The target was a LysM-like peptidoglycan-binding domain-containing protein from Vibrio.

Target sequence: MITGIAPSDISLTPLPQPKRIHYMVKVGDTLSGIFAQLVVPYSILQQILSVDLDHLQLDMIQPGEELELVMNDMGQLSRLIYRMSLVEKAIYTRENDGSFSYEFQEISGEWREILFSGEINGSFSVSARRVGLTSGQVANITQVMKDKIDFSRSLRAGDRFDIFVKQQYLGEHNTGNSEIKAISFKLAKGEVSAFLAEDGRFYDRAGNSLERSFNRYPVDKAYRRITSSYADF

Starting minibinder sequence: MEREEEREEEREELREEAKRLSIALYFLDAAHNFLEDKYDKFSPEEKKEFDKFADVMMIIYGELRKELEEVRERMKQ

The two are predicted to dock like this:
């Protein structure tokens, strides 16, 4: 791998470029299958998974997510990059002694407060998606509210909902990171609400504890596929 | 040695369970999105059928996400 050469020190001989492989995870893939397909030794995968025991990132990989493999000039894997979102990636780097190290990189995005308001017309999930809530957000809301609302029977056309969310953006792009702060349903029988507290749990207006907020789920963090051409620099 | 192998076997089982849950979550999300993208073109009968269990599908999705988080927590121990 060629790194760290300052422009003023560059000879007229071009530096070798590392070979980069971008792999889109497919339905049914396993990491072992991917590594075999890309002709990366299983022992290397075992070393990476050993490091990942403290971080548990690679067991969450989903179809449609991207792995980037960087090969050194000897054809050995020097770096595995798992891009979890527009703003988050896990990097497994081969060290001089042959072991791997882990690094998590995160770019700061802007958090914006958004109030999603709508009426029930059909299911809650359809009605919520029409106003811009994601499937992961809908799942979180229904999980939090399931003991207060029988979603199969209690919602009627014209019932209203208001969902207060903090969503992360990188420029104009939604990163998929979000946190639901407040949930309100105005039903025929009355209002049902839940509010996120600092302890990460939702509470109703009376202060009764409900469920916790979901951790992020990779599907909500849609990573736009960017076909990068590996050009000489 | 037997103790270390037993711990590794437990972590492998948890890793496999996390994969099964992740696959189930993926398929539920994909199926829901596919049908929802077509919802406006549904007949009244198709809308009625979808509405019967769409939110129940999301409750099941949430339960599976909760299980996945519990499996991940156990893997850290």
């Amino acid at each position: 791998m060629i790194t760290g050469i300052a422009p003023s020190d560059i000879s007229l001989t071009p530096l070798p470029q590392p070979k980069r492989i971008h792999y889109m995870v497919k339905v049914g893939d396993t990491l072992s299958g991917i590594f075999a397909q890309l002709v990366v030794p299983y022992s290397i995968l075992q070393q990476i998974l050993s490091v990942d025991l403290d971080h548990l990132q690679l067991d969450m990989i989903q179809p449609g997510e991207e792995l980037e493999l960087v090969m050194n000039d000897m054809g050995q894997l020097s770096r595995l990059i798992y891009r979890m979102s527009l703003v988050e990636k896990a990097i497994y780097t081969r060290e001089n002694d042959g072991s791997f190290s882990y690094e998590f990189q995160e770019i700061s995005g802007e958090w914006r407060e958004i109030l999603f308001s709508g009426e029930i017309n059909g299911s809650f999930s359809v009605s919520a998606r029409r106003v811009g809530l994601t499937s992961g957000q809908v799942a979180n809301i229904t999980q939090v509210m399931k003991d207060k609302i029988d979603f199969s029977r209690s919602l009627r056309a014209g019932d209203r909902f208001d969902i207060f969310v903090k969503q992360q953006y990188l420029g104009e792009h939604n990163t998929g990171n979000s946190e639901i702060k407040a949930i309100s349903f105005k039903l025929a029988k009355g209002e049902v609400s839940a509010f996120l507290a600092e302890d990460g749990r939702f509470y109703d207006r009376a202060g009764n504890s409900l469920e916790r907020s979901f951790n992020r789920y990779p599907v909500d963090k849609a990573y736009r596929r960017i076909t990068s051409s590996y050009a000489d620099f | 040695m037997e103790r270390e192998e037993e711990r590794e076997e437990e972590r492998e089982e948890l890793r496999e369970e996390a994969k099964r849950l992740s696959i189930a979550l993926y398929f539920l999300d994909a199926a829901h999105n596919f049908l929802e993208d077509k919802y406006d073109k549904f007949s009244p009968e198709e809308k009625k059928e979808f509405d019967k269990f769409a939110d129940v599908m999301m409750i099941i999705y949430g339960e599976l996400r909760k299980e996945l988080e519990e499996v991940r927590e156990r893997m850290k121990q």

All structures and binding changes described here were computed, and none was checked by measurement.

## Mutant 1: A54Q, Y61L

Once A54Q and Y61L were in the sequence, predicted affinity was lower. On the binder's second helix, Ala54 had grazed target Ser123 and Ser125, while Tyr61 had rested against target Ala139 and Tyr217. The mutant could not be placed reliably, so crowding by glutamine and loss of the aromatic ring both remained possible causes. The starting design stayed the running best.

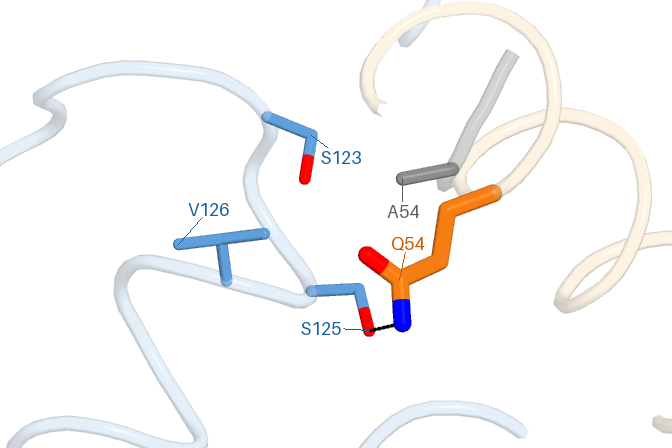
A54Q beside target Ser123, Ser125 and Val126, with the old side chain gray, the new one orange and target residues blue. Only one of the repeated predictions is pictured each time, with dashes for its possible hydrogen bonds; the discussion ignores those that don't recur across predictions.

## Mutant 2: F50I

In this binder, F50I left predicted binding about the same. Phe50, on the second helix, had leaned on target Val126, whereas the smaller isoleucine found no consistent partner. That hydrophobic contact apparently contributed little, and the mutation was not kept.

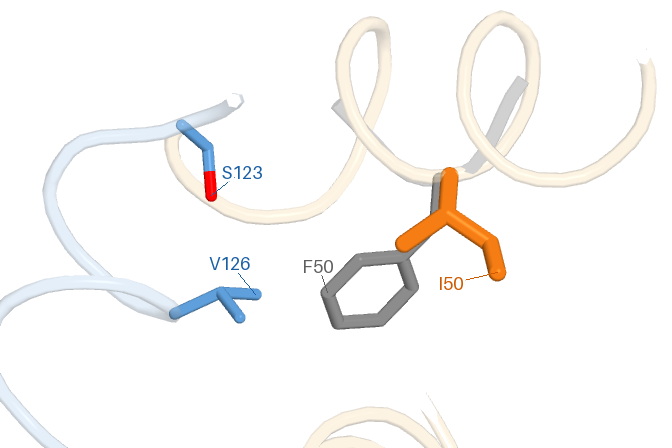
F50I with target Ser123 and Val126.

## Mutant 3: D55F, G62N, K66H

For D55F, G62N and K66H together, the computed verdict was strongly destabilizing for binding. On the second helix, Asp55 had hydrogen-bonded to the backbone of target Phe124 and Ser125 and to the Ser125 side chain, bonds a phenyl ring cannot make. Binder Gly62 had skimmed target Gln143 and Phe214, and binder Lys66 had formed a salt bridge with target Glu211. No dependable binding position emerged, and all three were dropped.

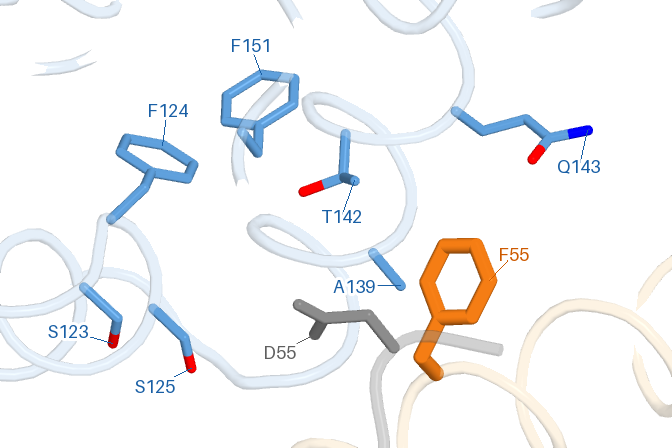
D55F among target residues including Ser123, Phe124, Ser125 and Phe151.

## Mutant 4: D29N

Set side by side, the D29N mutant and the running best were predicted to bind about equally. On the first helix, asparagine retained the aspartate's contact with target Val219 but lost its hydrogen bond to target Ser135. Neither that bond nor the charge seemed essential. The binder kept Asp29.

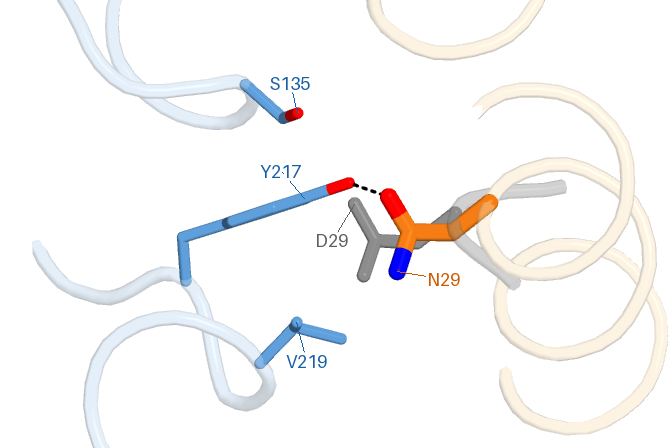
D29N with target Ser135, Tyr217 and Val219.

## Mutant 5: R15K, M75H

With R15K and M75H in place, predicted affinity was higher. Both original residues had only brushed the target. Lys15, on the first helix, now lay against target Asp59. His75, near the end of the second, nestled against target Leu56, Asp59 and Met60 and hydrogen-bonded to Asp59. A polar ring plausibly suited this partly acidic, partly hydrophobic patch, although neither mutation was tested alone. This mutant became the running best.

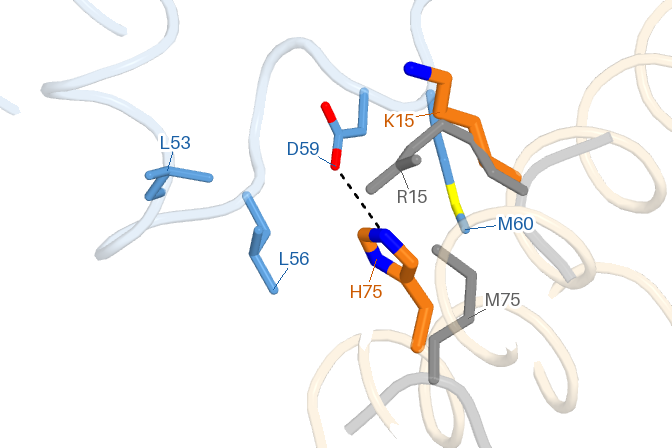
M75H and R15K with target Leu53, Leu56, Asp59 and Met60.

## Mutant 6: F27Y

On this background, F27Y did not appreciably alter modelled binding. Either ring on the first helix sat against target Val27, and the added hydroxyl found no hydrogen bond with the target. Elsewhere, binder Arg72 reached target Gln62, while binder Asp29 approached the like-charged target Asp220. The binder kept Phe27.

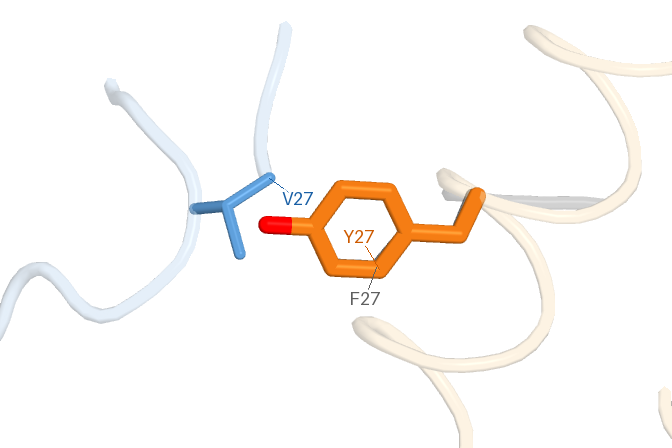
F27Y beside target Val27.

## Mutant 7: D51L, I59F

The mutations were D51L and I59F, and the predicted verdict was a large loss of binding. On the second helix, Asp51 had touched target Gly122 and Ser123, hydrogen-bonding to the latter's backbone, and Ile59 had met target Phe151. Leucine's side chain cannot supply that bond, but the complex was too uncertain to interpret and the two effects could not be separated. The pair was set aside.

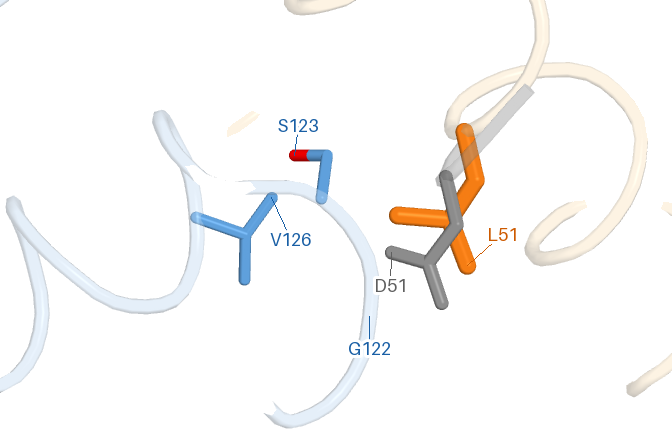
D51L with target Gly122, Ser123 and Val126.

## Mutant 8: E36D, D55N, I59V

Against the running best, the mutant with E36D, D55N and I59V was expected to bind far more weakly. E36D shortened the first-helix side chain that had formed a salt bridge with target Arg129. D55N removed the charge beside target Phe124 and Ser125, and I59V trimmed the side chain facing target Phe151. Each looked conservative, yet together they left no trustworthy arrangement on the target. None was kept.

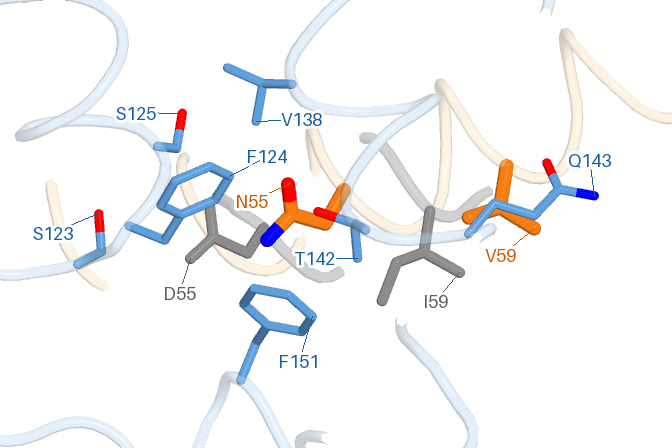
D55N and I59V with target residues including Phe124, Ser125, Thr142 and Phe151.

## Mutant 9: D55S, G62L

Once D55S and G62L were introduced, computed affinity fell sharply. Serine may have been too short to reproduce the aspartate's bonds to target Phe124 and Ser125. Leucine may also have crowded target Ala139, Gln143 and Phe214, which the glycine had only grazed. Without a reliably positioned binder, both ideas stayed tentative, and the running best was unchanged.

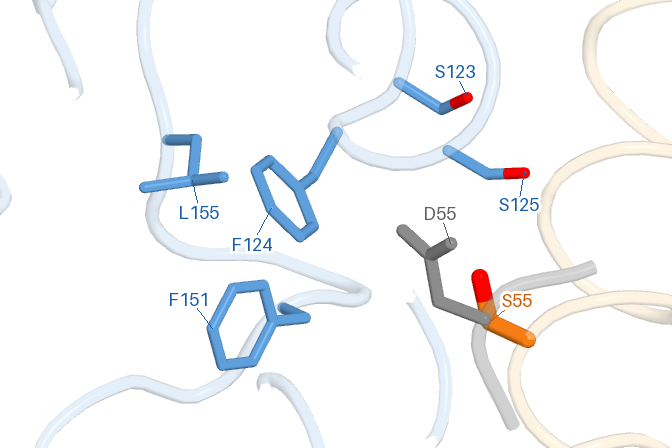
D55S with target Ser123, Phe124, Ser125, Phe151 and Leu155.

## Mutant 10: A54N, D55E, L68I

In this binder, A54N, D55E and L68I greatly reduced predicted binding. Binder Ala54 had made only glancing contact with target Ser123 and Ser125, as had binder Leu68 with target Gln62. Glutamate preserved the charge at position 55 but added length, suggesting that charge alone might not sustain the aspartate's hydrogen bonds. The accompanying mutations and an unresolved binding position left this unproven. All three were discarded.

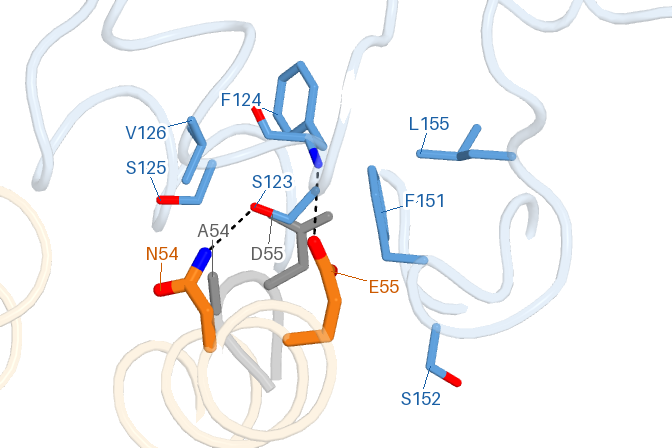
D55E and A54N with target residues including Ser123, Phe124, Ser125 and Phe151.

## Mutant 11: H32F, I59F, E63A

For H32F, I59F and E63A, the computed verdict was stabilizing for binding. On the first helix, Phe32 traded histidine's hydrogen bond to target Ser125 for packing against target Ser125 and Arg129. Binder Phe59 left target Phe151 to lie along Thr142, Gln143 and Lys146, its backbone hydrogen-bonding to Gln143. Binder position 63 lost its own backbone bond to that glutamine.

The rings may have helped by covering the carbon-rich stretches of these polar side chains, although no mutation could be credited separately. All three entered the running best. Since I59F was tolerated here, D51L became the likelier liability in mutant 7.

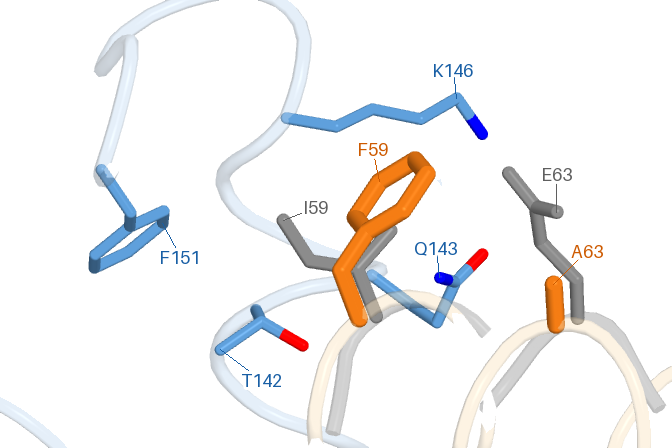
I59F and E63A with target Thr142, Gln143, Lys146 and Phe151.

## Mutant 12: E69N

The E69N mutant and the running best came out about level in predicted binding. Glu69, on the second helix, had lacked a steady partner, whereas asparagine touched target Phe214. Binder Asp51 also gained packing against target Ser123, but binder Tyr26 and Phe59 lost contact with target Lys221 and Thr142, respectively. These shifts may have cancelled out, and E69N was not retained.

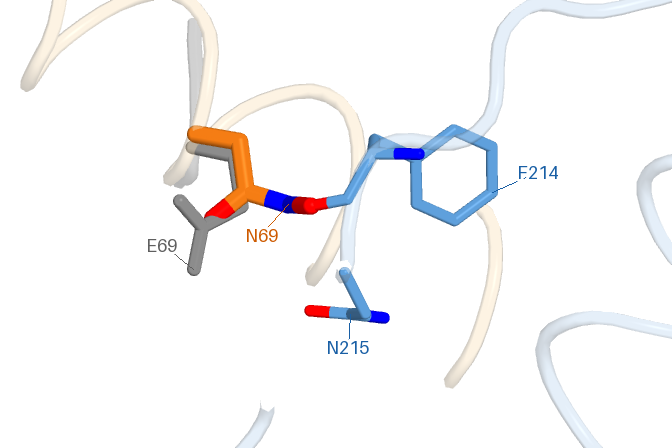
E69N with target Phe214 and Asn215.

## Mutant 13: D55Y, M58F

With D55Y and M58F in the sequence, modelled affinity was much lower. Binder Tyr55 lay against target Thr142, Phe151 and Ser152, but the hydrogen bonds to target Phe124 and Ser125 were gone. Binder Phe58 kept methionine's contacts with target Ser135 and Val138 and added Ser125 and Ala139. Extra packing apparently could not replace the aspartate's polar bonds, consistent with every earlier mutant at position 55. Both mutations were dropped.

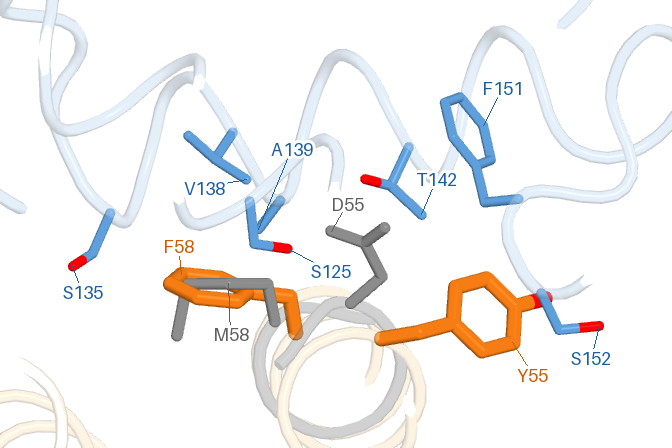
D55Y and M58F with target residues including Ser125, Val138, Thr142 and Phe151.

## Mutant 14: F59K

On its own, F59K severely weakened predicted binding. Lysine kept the backbone hydrogen bond to target Gln143 but lost the ring's packing on target Thr142, Gln143 and Lys146. Binder Tyr26 and Phe32 also slipped from target Lys221 and Ser125, respectively. Position 59 appeared to need hydrophobic bulk, and a positive charge near target Lys146 may have added to the cost. The binder kept Phe59.

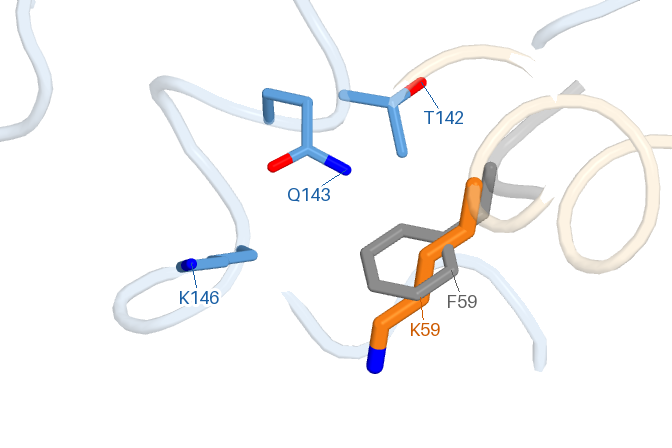
F59K with target Thr142, Gln143 and Lys146.

## Mutant 15: E69D

The mutation was E69D, and the predicted verdict was stronger binding. Where glutamate had made no lasting contact, aspartate settled against target Asn215 and hydrogen-bonded to its backbone. Binder Arg65 switched its hydrogen bond from the backbone of target Gly136 to that of Asn215, and binder Asp51 gained one to the target Ser123 side chain. Some packing on target Phe124 and Gln143 was lost.

Since the similarly sized asparagine had been neutral, the benefit probably required both short reach and negative charge. E69D joined the running best.

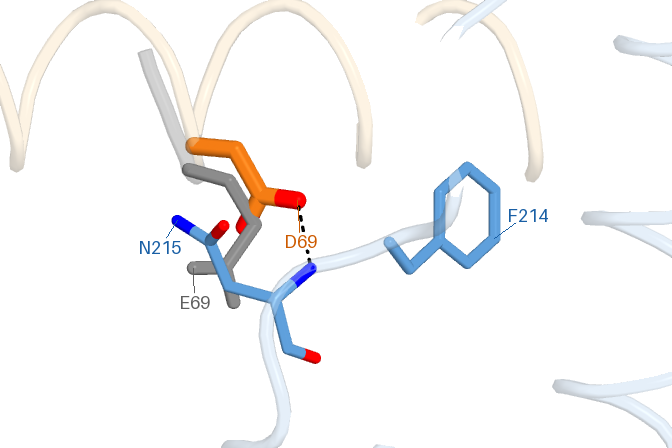
E69D with target Phe214 and Asn215.

## Mutant 16: D51L, E73R

Compared with the running best, the mutant with D51L and E73R was predicted to bind far more weakly. Binder Leu51 touched target Gly122, Ser123 and Val126 but lost the aspartate's hydrogen bonds to Ser123. Binder Glu73 had only skimmed target Asn215, and arginine found no stable partner. Together with mutant 7, this pointed toward the lost Asp51 bonds, although the charge reversal could have contributed. Neither mutation was kept.

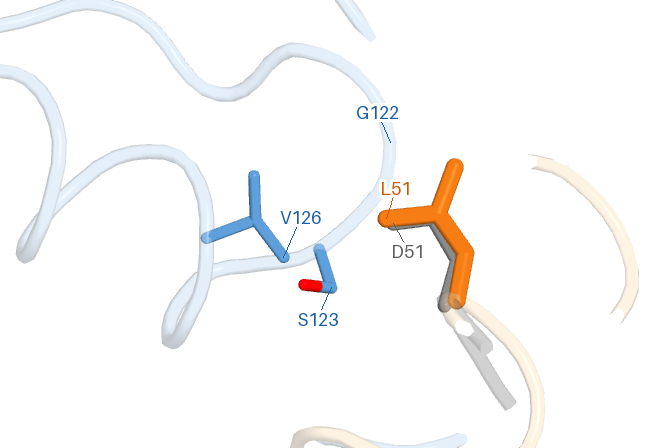
D51L beside target Gly122, Ser123 and Val126.

## Mutant 17: D40Q, V71F, R72F

Once D40Q, V71F and R72F were present, expected affinity dropped steeply. Asp40, on the first helix, had formed a salt bridge with target Arg130, which neutral glutamine cannot do. On the second helix, Val71 had grazed target Met60 and Arg72 had rested against it, so the new rings may have fitted poorly. No reliable complex was available to distinguish these explanations, and the mutant was set aside.

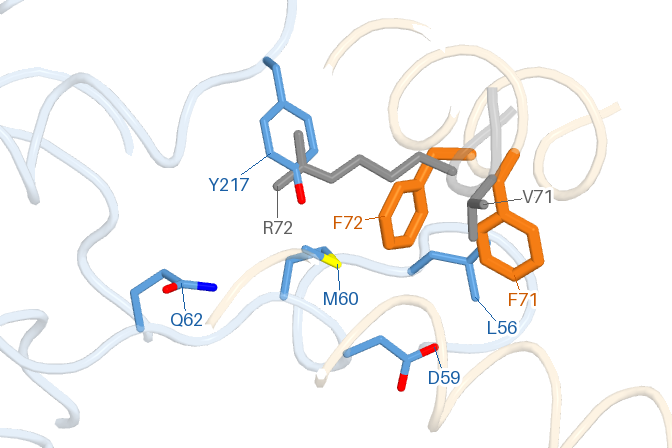
R72F and V71F with target residues including Leu56, Asp59, Met60 and Gln62.

## Mutant 18: K66R

In this binder, K66R greatly reduced computed binding. Arginine preserved the salt bridge to target Glu211 but lost lysine's packing against it. Binder Phe32 left target Ser135, and binder Asp51 and Arg65 lost hydrogen bonds to the target's Ser123 side chain and Asn215 backbone, respectively. The bulkier group may have shifted the interface, since the local change hardly explained so large an effect. The binder kept Lys66.

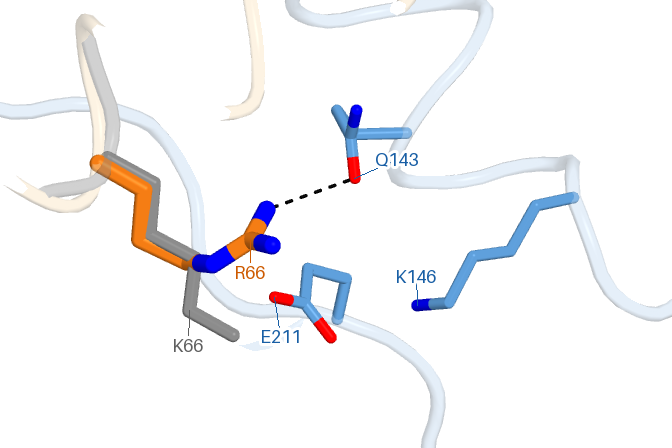
K66R with target Gln143, Lys146 and Glu211.

## The final design

Mutant 15 was the overall best, carrying R15K, H32F, I59F, E63A, E69D and M75H. It was predicted to bind far better than the starting design, with a confidently modelled interface.

Final sequence: MEREEEREEEREELKEEAKRLSIALYFLDAAFNFLEDKYDKFSPEEKKEFDKFADVMMFIYGALRKELDEVRERHKQ

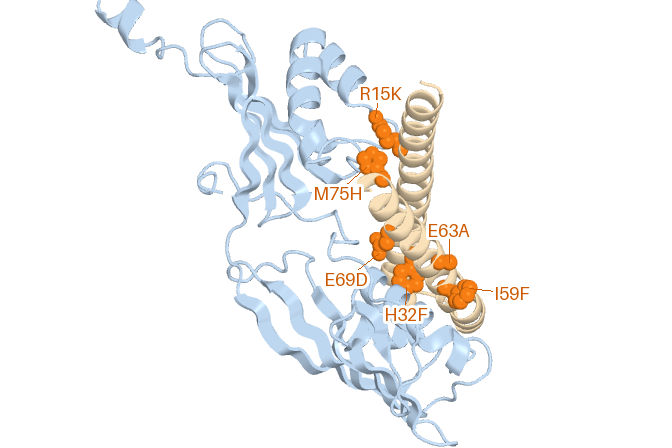
The final complex, with the target pale blue, the binder pale orange and side chains that differ from the start shown as orange spheres.

## What this target wants from a binder

The predictions favored aspartates at binder positions 51 and 55, hydrogen-bonding to the target stretch from Ser123 to Ser125. Every mutant replacing either fared far worse, although each carried other mutations. Single mutations gave firmer support for aspartate at 69 against target Asn215, lysine over arginine at 66 against target Glu211, and phenylalanine over lysine at 59 beside target Lys146.

Binder Lys15 and His75 were favored as a pair around target Asp59, and binder Phe32, facing target Ser125 and Arg129, as part of a group with Phe59 and Ala63. Binder positions 27, 29 and 50 tolerated the modest changes tried.

The predictions argued against trading the aspartates' hydrogen bonds at 51 and 55 for hydrophobic bulk, placing a positive charge at 59, or assuming that side chains of equal charge are interchangeable.